Side-chain replacements in a minibinder against Cloacibacterium normanense lysozyme

Target lysozyme: MDFLTLFFGWMSGIVGVNLLSQAGTIQKPNNIFLCDGRSIPDLTPVLSFLKLWEAWHPYGKDIEGRGKFTTGWGSMNLLRPDGSVIRPVYKGEVWSKETADLQLKYYVENSARKLNRYLVSSGYAVNNKLYYAFLQAAYNMGDGYFDKISFKNIVASCRGVLDLTYCAETYKKYMVSMYKTFRDYNRNNIGLGWSRRILGAYYLIKGIEKSRAVIERELKKAY

Starting 64-residue binder: MGDMFDPDDTLEEIEAFYKFLELNEEFLKEFNKRHDPSLIFSDPNYEENLKKEAKEFAERKRRE

Co-folded model of the target and the binder:
């Protein structure tokens, strides 16, 4: 109706262009853009990624042996909507999927506010895919991630860069190459769980969806 | 904070991961005294230096 109507282009070109125009009209998923910390982009990609990579935790369990309990999508605390902590998760505490989804959202939105503070104060901007990878990392490592030298080095190296492969390789350089070196230090004590999350984040930055099983198979070939 | 570990991960793997995080930060603090991270793209030796010096650091720490 609002697009190409040429008769013969309809047979081969206009039909194809209409399908592309329809997709663009339906709000085509994610262009690559810079995040400068002035706003929070749509977080659906990182929320979906985290639910894919976190195992469902049916009740509050002390997985790390450190007296902290994890439930839902890997949550260790019950949060207010602003991300502030009400209390730790209790031993045996059960969450609905609805509660777990909201808790994940509250955490990641609060992390996004912290990431934005760093981007504003540094004057740096990073592409949206790397922005999501940083939020994923902060979920796994905790709120102190944005104070880490490794994080700051990746931001400095990738500031203003829209090339997704370049930024994914930079992220991987600081995370995976160091992993191999320290694996030789701790060869019998370092599992594949952390490595697969780093490689998952690498593909998240590249905008390439790969299943967890595919990534695990790639890691096993490398080791 | 979210969960970094799967039910299959052993306690030894979890402790090794936390030790790796500590060593990584110590190493990068030292490395940044000798190397400017803004040069990762323009210094052709940056990646080689990063790998070499990280390995040397890890070997020193292993010997304690």
């Amino acid at each position: 109706m609002d697009f190409l109507t040429l008769f013969f282009g309809w047979m081969s070109g206009i039909v194809g262009v209409n399908l592309l125009s329809q997709a663009g009209t339906i709000q085509k998923p994610n262009n690559i853009f810079l995040c400068d910390g002035r706003s929070i982009p749509d977080l659906t990609p990182v929320l979906s990624f985290l639910k894919l990579w976190e195992a469902w935790h049916p009740y509050g369990k002390d997985i790390e042996g450190r007296g902290k309990f994890t439930t839902g999508w890997g949550s260790m605390n019950l949060l207010r909507p602003d991300g502030s902590v009400i209390r730790p998760v209790y031993k045996g505490e059960v969450w609905s999927k609805e509660t777990a989804d909201l808790q994940l959202k509250y955490y990641v939105e609060n992390s996004a506010r912290k990431l934005n503070r760093y981007l504003v104060s540094s004057g740096y901007a990073v592409n949206n895919k790397l922005y999501y990878a940083f939020l994923q990392a902060a979920y796994n490592m905790g709120d102190g991630y944005f104070d880490k030298i490794s994080f700051k080095n990746i931001v400095a190296s990738c500031r203003g860069v829209l090339d997704l492969t370049y930024c994914a390789e930079t992220y991987k350089k600081y995370m995976v190459s160091m992993y191999k070196t320290f694996r030789d230090y701790n060869r019998n004590n370092i599992g594949l769980g952390w490595s697969r999350r780093i490689l998952g984040a690498y593909y998240l930055i590249k905008g390439i969806e790969k299943s967890r099983a595919v990534i695990e198979r790639e890691l096993k070939k490398a080791y | 904070m979210g969960d970094m570990f799967d039910p299959d991960d052993t306690l030894e793997e979890i402790e090794a991961f936390y030790k790796f995080l500590e060593l990584n930060e110590e190493f990068l603090k030292e490395f940044n005294k000798r190397h400017d991270p803004s040069l990762i793209f323009s210094d052709p030796n940056y990646e080689e230096n990063l790998k070499k010096e990280a390995k040397e650091f890890a070997e020193r720490k292993r010997r304690e």

The modelled site was mostly helical. It included the target's nonpolar and aromatic M141, I149, Y174, M178, F182, I190 and W194, along with its charged E64, R66, K173, R196 and R197. All structures and binding outcomes here were predictions, with no measured affinities behind them.

Each round made replacements in the incumbent, the best binder so far. The starting design could not be placed reliably on the target, so its residues had no assignable partners.

Round 1 combined M1->F in the opening loop with A16->M and F17->Y in helix 1. The variant was predicted to be a weaker binder than the incumbent. The added bulk brought no dependable placement, and the cause of the loss was unclear.

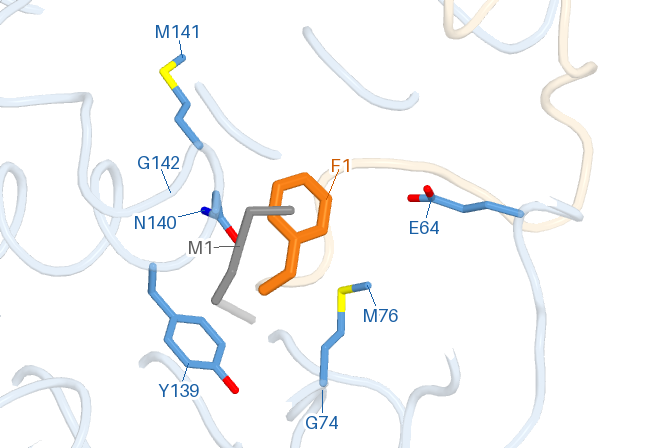
M1->F with target E64, G74, M76 and Y139 to G142, the old side chain gray, the new orange and the target residues blue. Dashes in these pictures mark polar contacts in a single prediction; the text follows the consensus of the predictions, so the two can differ.

Round 2 made L28->Q, exchanging a nonpolar side chain in helix 1 for an amide. With it applied, binding was expected to weaken. The pose stayed uncertain, leaving no contacts to explain why.

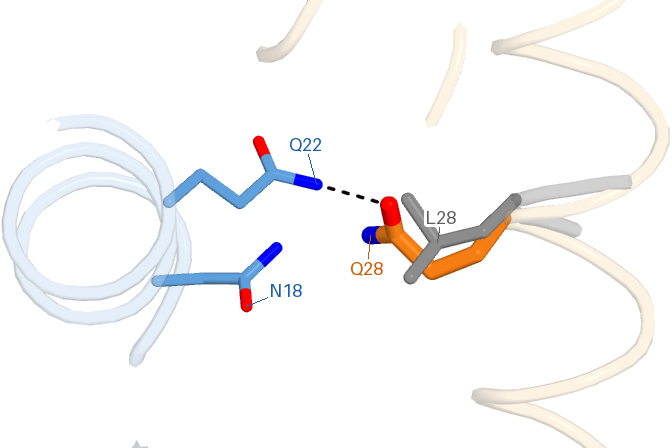
L28->Q with target N18 and Q22, the old binder overlaid on the new pose.

Round 3 removed two loop acids through D3->F and D9->Q and enlarged a helix 1 ring through F20->W. The computed call was a loss. No trustworthy interface emerged, and the three effects could not be separated.

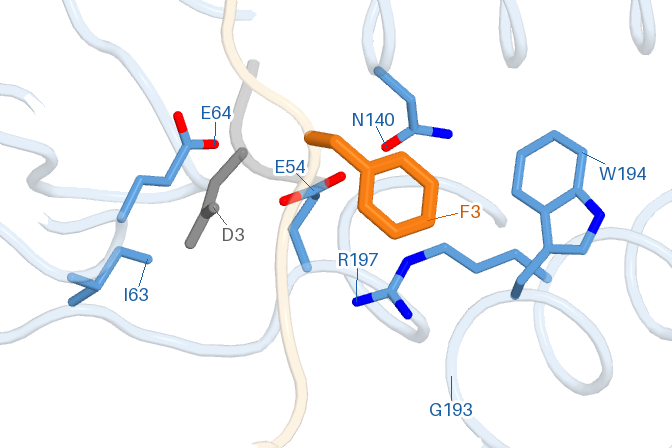
D3->F with target residues including E54, E64, N140 and R197.

Round 4 tried E25->Q in helix 1, removing a charge while keeping the shape. This weakened predicted affinity, for reasons the unsettled pose did not reveal.

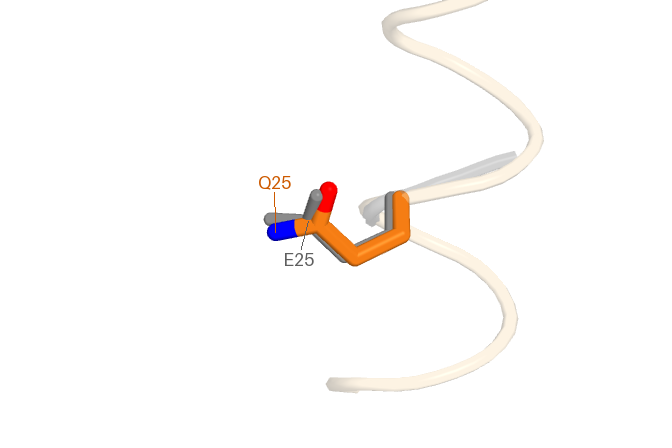
E25->Q, the old binder overlaid on the new pose, with no target residue near enough to draw.

Round 5 joined E13->L and F27->M in helix 1 with A54->F in helix 2. The variant was modelled as a weaker binder. A more hydrophobic sequence was not enough here to define an interface.

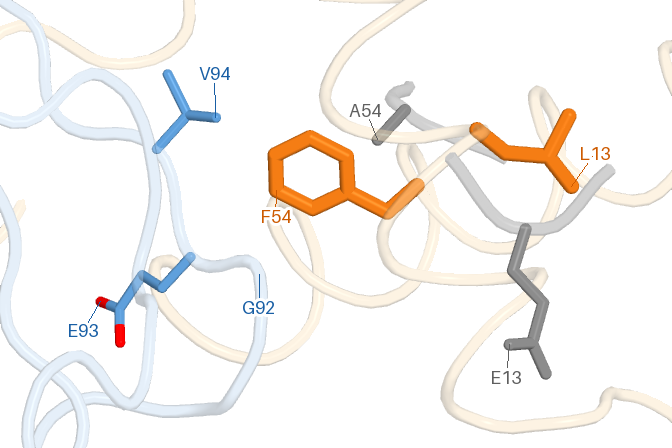
E13->L and A54->F with target G92, E93 and V94, the old binder overlaid on the new pose.

Round 6 made P37->K, trading a rigid loop residue for a flexible, positive one. Association with the target was expected to weaken. Any role for loop stiffness remained a guess without a reliable pose.

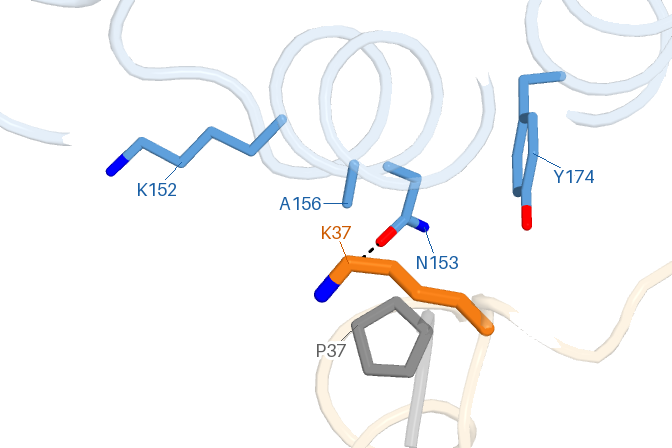
P37->K with target K152, N153, A156 and Y174.

Round 7 placed E13->D, L28->Y and N32->L in helix 1. The binding prediction was a loss, and the binder's position remained too doubtful to implicate any one replacement.

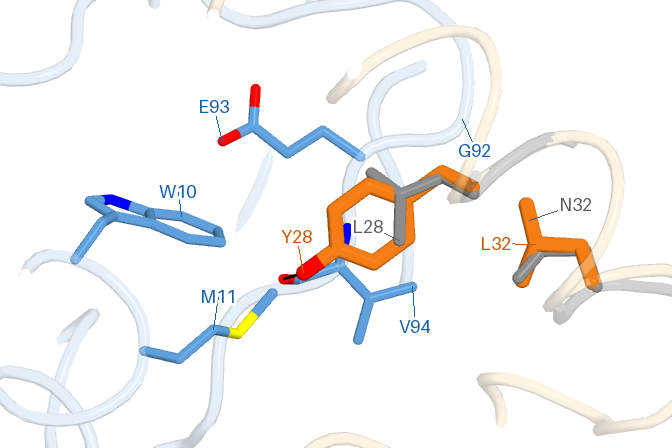
L28->Y and N32->L with target W10, M11 and G92 to V94, the old binder overlaid on the new pose.

Round 8 took N32->L alone. It lowered predicted affinity, again without a settled pose. Exchanging this amide for leucine was therefore unfavorable even without its earlier companions.

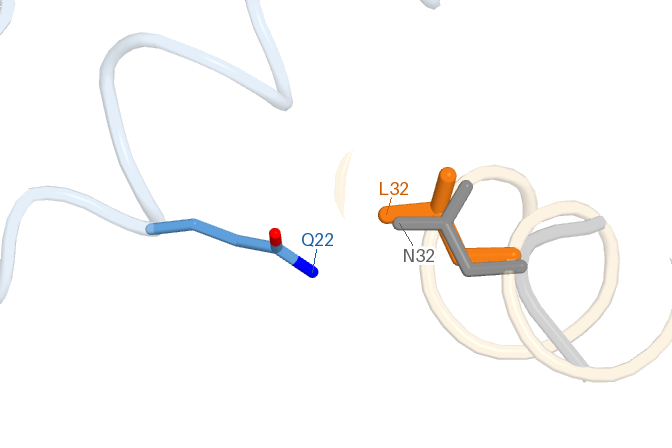
N32->L with target Q22, the old binder overlaid on the new pose.

Round 9 reversed two charges with D9->K and E13->K and added F57->I in helix 2. The result was a weaker predicted binder, with no credible contacts to account for it.

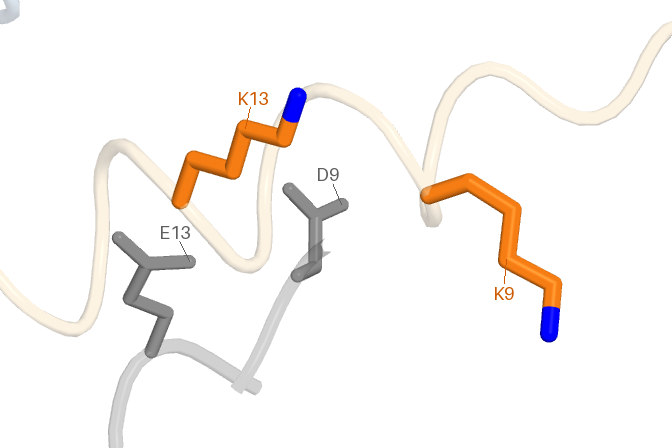
E13->K and D9->K, the old binder overlaid on the new pose, with no target residue near enough to draw.

Round 10 isolated the loop replacement D9->K. With this reversal alone, binding was expected to weaken. The placement was still unresolved, and the starting design remained the incumbent.

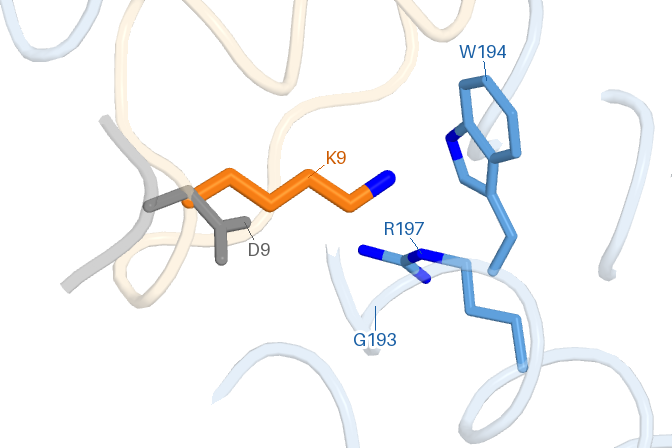
D9->K with target G193, W194 and R197.

Round 11 made I40->M in the loop between the helices, where the isoleucine had no assignable partner. The computed call was a gain, and the variant became the incumbent. The binder now had a well-defined pose, with M40 resting against target T170 and Y174. The unbranched, flexible methionine may have fitted that surface more easily than isoleucine, which branches next to the backbone.

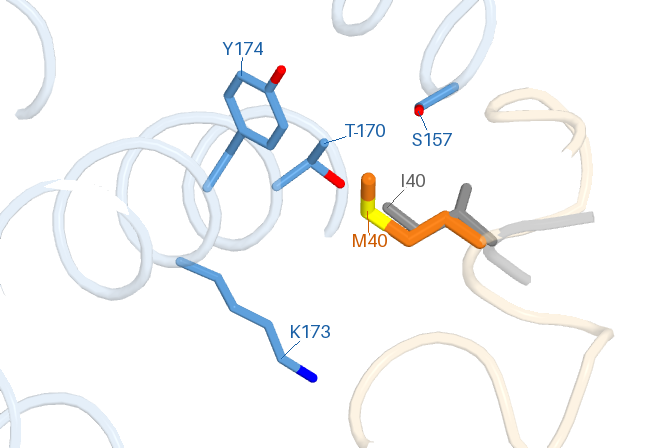
I40->M with target S157, T170, K173 and Y174.

Round 12 combined G2->K, E25->K and L28->V. Binder G2 had shared a backbone hydrogen bond with target Y139. In helix 1, E25 had lain against target K148 and I149, hydrogen bonding to the backbone of I149 and S150 and to the S150 side chain, while L28 had covered target I149, S150 and Y174. The variant was predicted to be a far weaker binder and lost its defined pose. Lysine cannot accept hydrogen bonds as glutamate does, valine has less reach than leucine, and a side chain at position 2 may have been crowded. Any of these could have contributed.

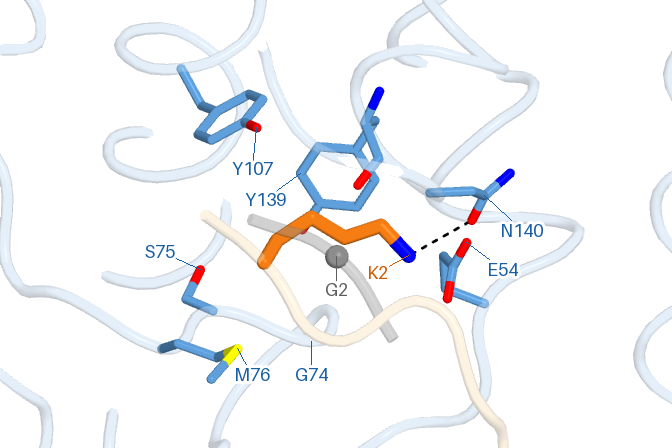
G2->K with target residues including M76, Y107, Y139 and N140.

Round 13 made Y18->W, P37->R and S38->G. Helix 1 residue Y18 had hydrogen bonded to target E64 and leaned on R66. In the connecting loop, P37 had touched target N153 and bonded through its backbone to S157, and S38 had met target A156. Binding was expected to weaken sharply, and no reliable pose survived. Losing the tyrosine hydroxyl and loosening the loop were both plausible causes.

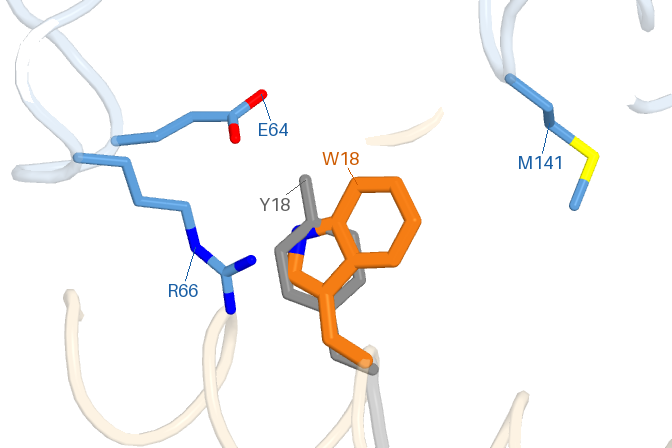
Y18->W with target E64, R66 and M141, the variant overlaid on the earlier pose.

Round 14 tried F17->V, N32->Q and L50->I, all in helices. F17 had sat against target I190 and W194, N32 had hydrogen bonded to target N153, and L50 had touched target M178. The predicted call was a loss, and the placement became uncertain. Valine probably could not fill the ring's space, although the longer amide or the shifted branch could also have mattered.

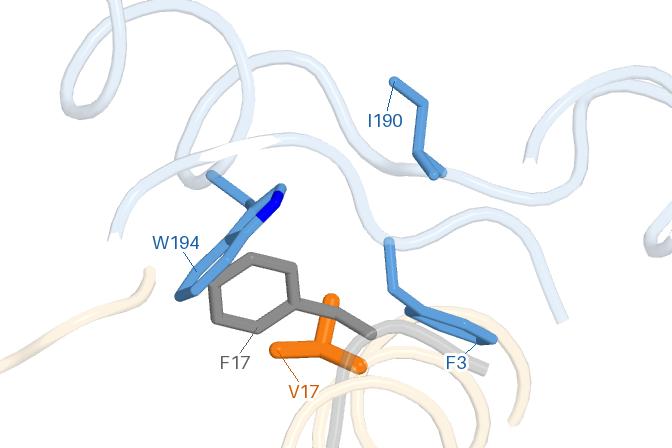
F17->V with target F3, I190 and W194.

Round 15 combined F5->L, E15->Q and E59->A. Loop residue F5 had contacted target E64, E15 in helix 1 had formed a salt bridge with target R66, and E59 in helix 2 had lacked a steady partner. The set weakened predicted affinity and left no dependable pose. Removing the ring or neutralizing the salt bridge seemed the likelier explanations, but neither was tested alone.

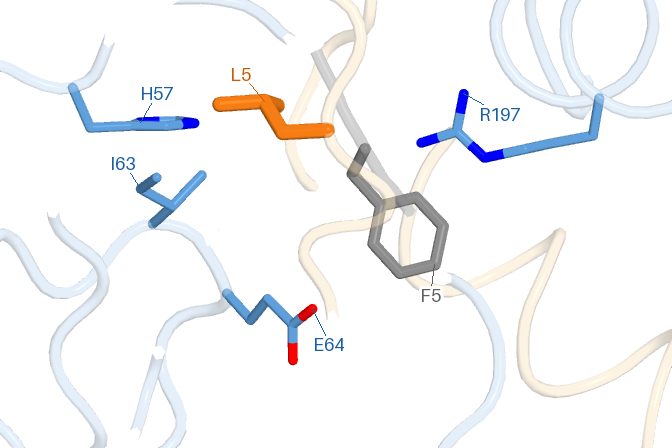
F5->L with target H57, I63, E64 and R197.

Round 16 made D3->S, E13->Q and F41->W. Binder D3 had hydrogen bonded to target H57, touched T70 and bonded through its backbone to R197, while lying near the like-charged target E64. E13 had touched target G191, and loop residue F41 had rested on target Y166. The variant was predicted to be a far stronger binder and became the incumbent, carrying all three replacements forward with M40.

S3 kept the backbone bond to target R197 and added one to N140. Q13 spread across target N189, I190 and G191, and W41 stayed against target Y166 while gaining a backbone hydrogen bond to it. Relief of repulsion near target E64 may have outweighed the lost aspartate contacts, but a better fit at 13 or 41 could equally have driven the gain.

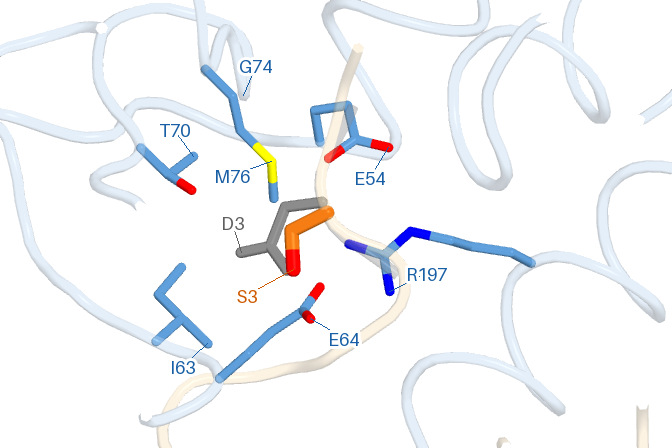
D3->S with target residues including E64, T70 and R197.

Round 17 tried E47->D in helix 2, where the glutamate had both lain along target K173 and formed a salt bridge with it. Binding was expected to persist about unchanged, and the incumbent was retained. D47 kept the salt bridge without the packing, suggesting that the extra side-chain length contributed little.

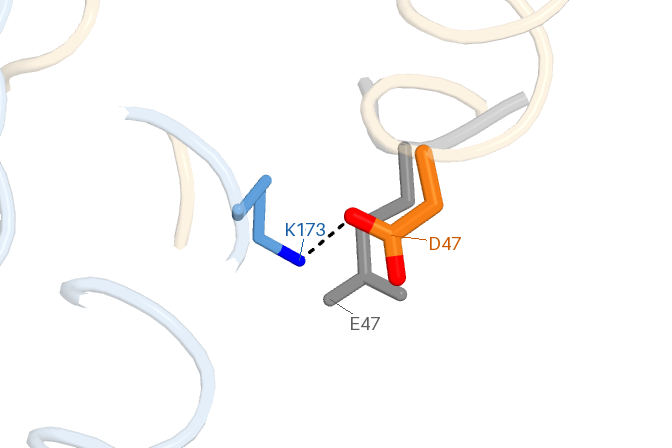
E47->D with target K173.

Round 18 applied D9->K to the incumbent, in which D9 hydrogen bonded to the backbone of target L192. The computed call was a loss. K9 lay against target G191 instead. Elsewhere, S3 lost its bond to target N140, D6 its salt bridge with target R197 and Q13 its contact with target G191, although L21 gained contact with target W194. The aspartate probably helped seat the opening loop, a reading consistent with the loss in round 10.

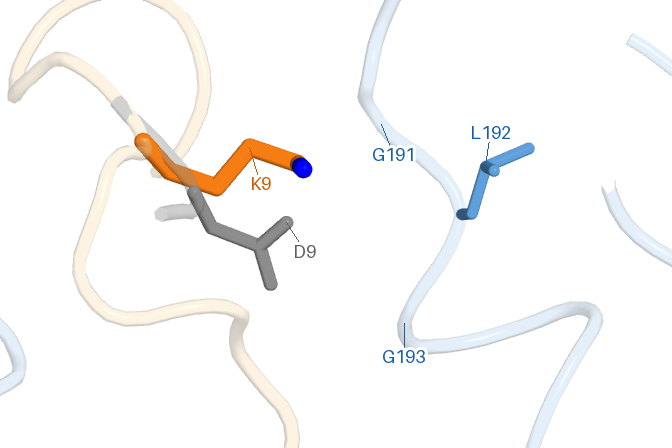
D9->K with target G191, L192 and G193.

The best design came from round 16 and carried D3->S, E13->Q, I40->M and F41->W. It had a confidently modelled interface and was predicted to bind far better than the start.

Its sequence: MGSMFDPDDTLEQIEAFYKFLELNEEFLKEFNKRHDPSLMWSDPNYEENLKKEAKEFAERKRRE

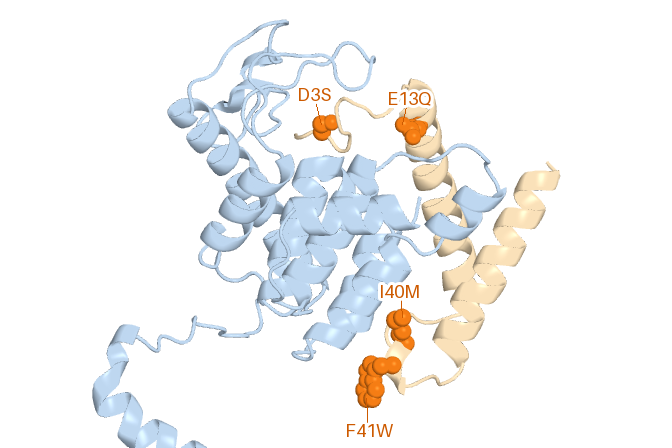
The whole complex, with the target pale blue, the binder pale orange and the side chains that differ from the start as orange spheres.

The predictions favored a binder whose first four residues made backbone hydrogen bonds to target M76, Y139, N140, W194 and R197, with glycine at 2 and a small neutral residue at 3. Acids suited specific places: D6 by target R196 and R197, D9 at the target L192 backbone, E25 at target I149 and S150, and either acid at 47 by target K173.

Along helix 1, the favored design laid F17, F20, L21, L23, F27 and L28 across the target's nonpolar surface, with hydrogen bonds from Y18 and N32 and a neutral Q13 beside the target loop at N189 to G191. Between the helices it kept P37, with a flexible methionine at 40 against target T170 and Y174 and a large aromatic at 41 against target Y166. Only M40 was shown to improve the prediction on its own.

The predictions argued against lysine at 9 or 37, glutamine at 25 or 28, and leucine at 32, each unfavorable alone in the starting design. Less directly, because the replacements came in groups, they discouraged lysine at 2 or 25, smaller side chains at 5, 17 or 28, neutralizing E15, and giving up the Y18 hydroxyl.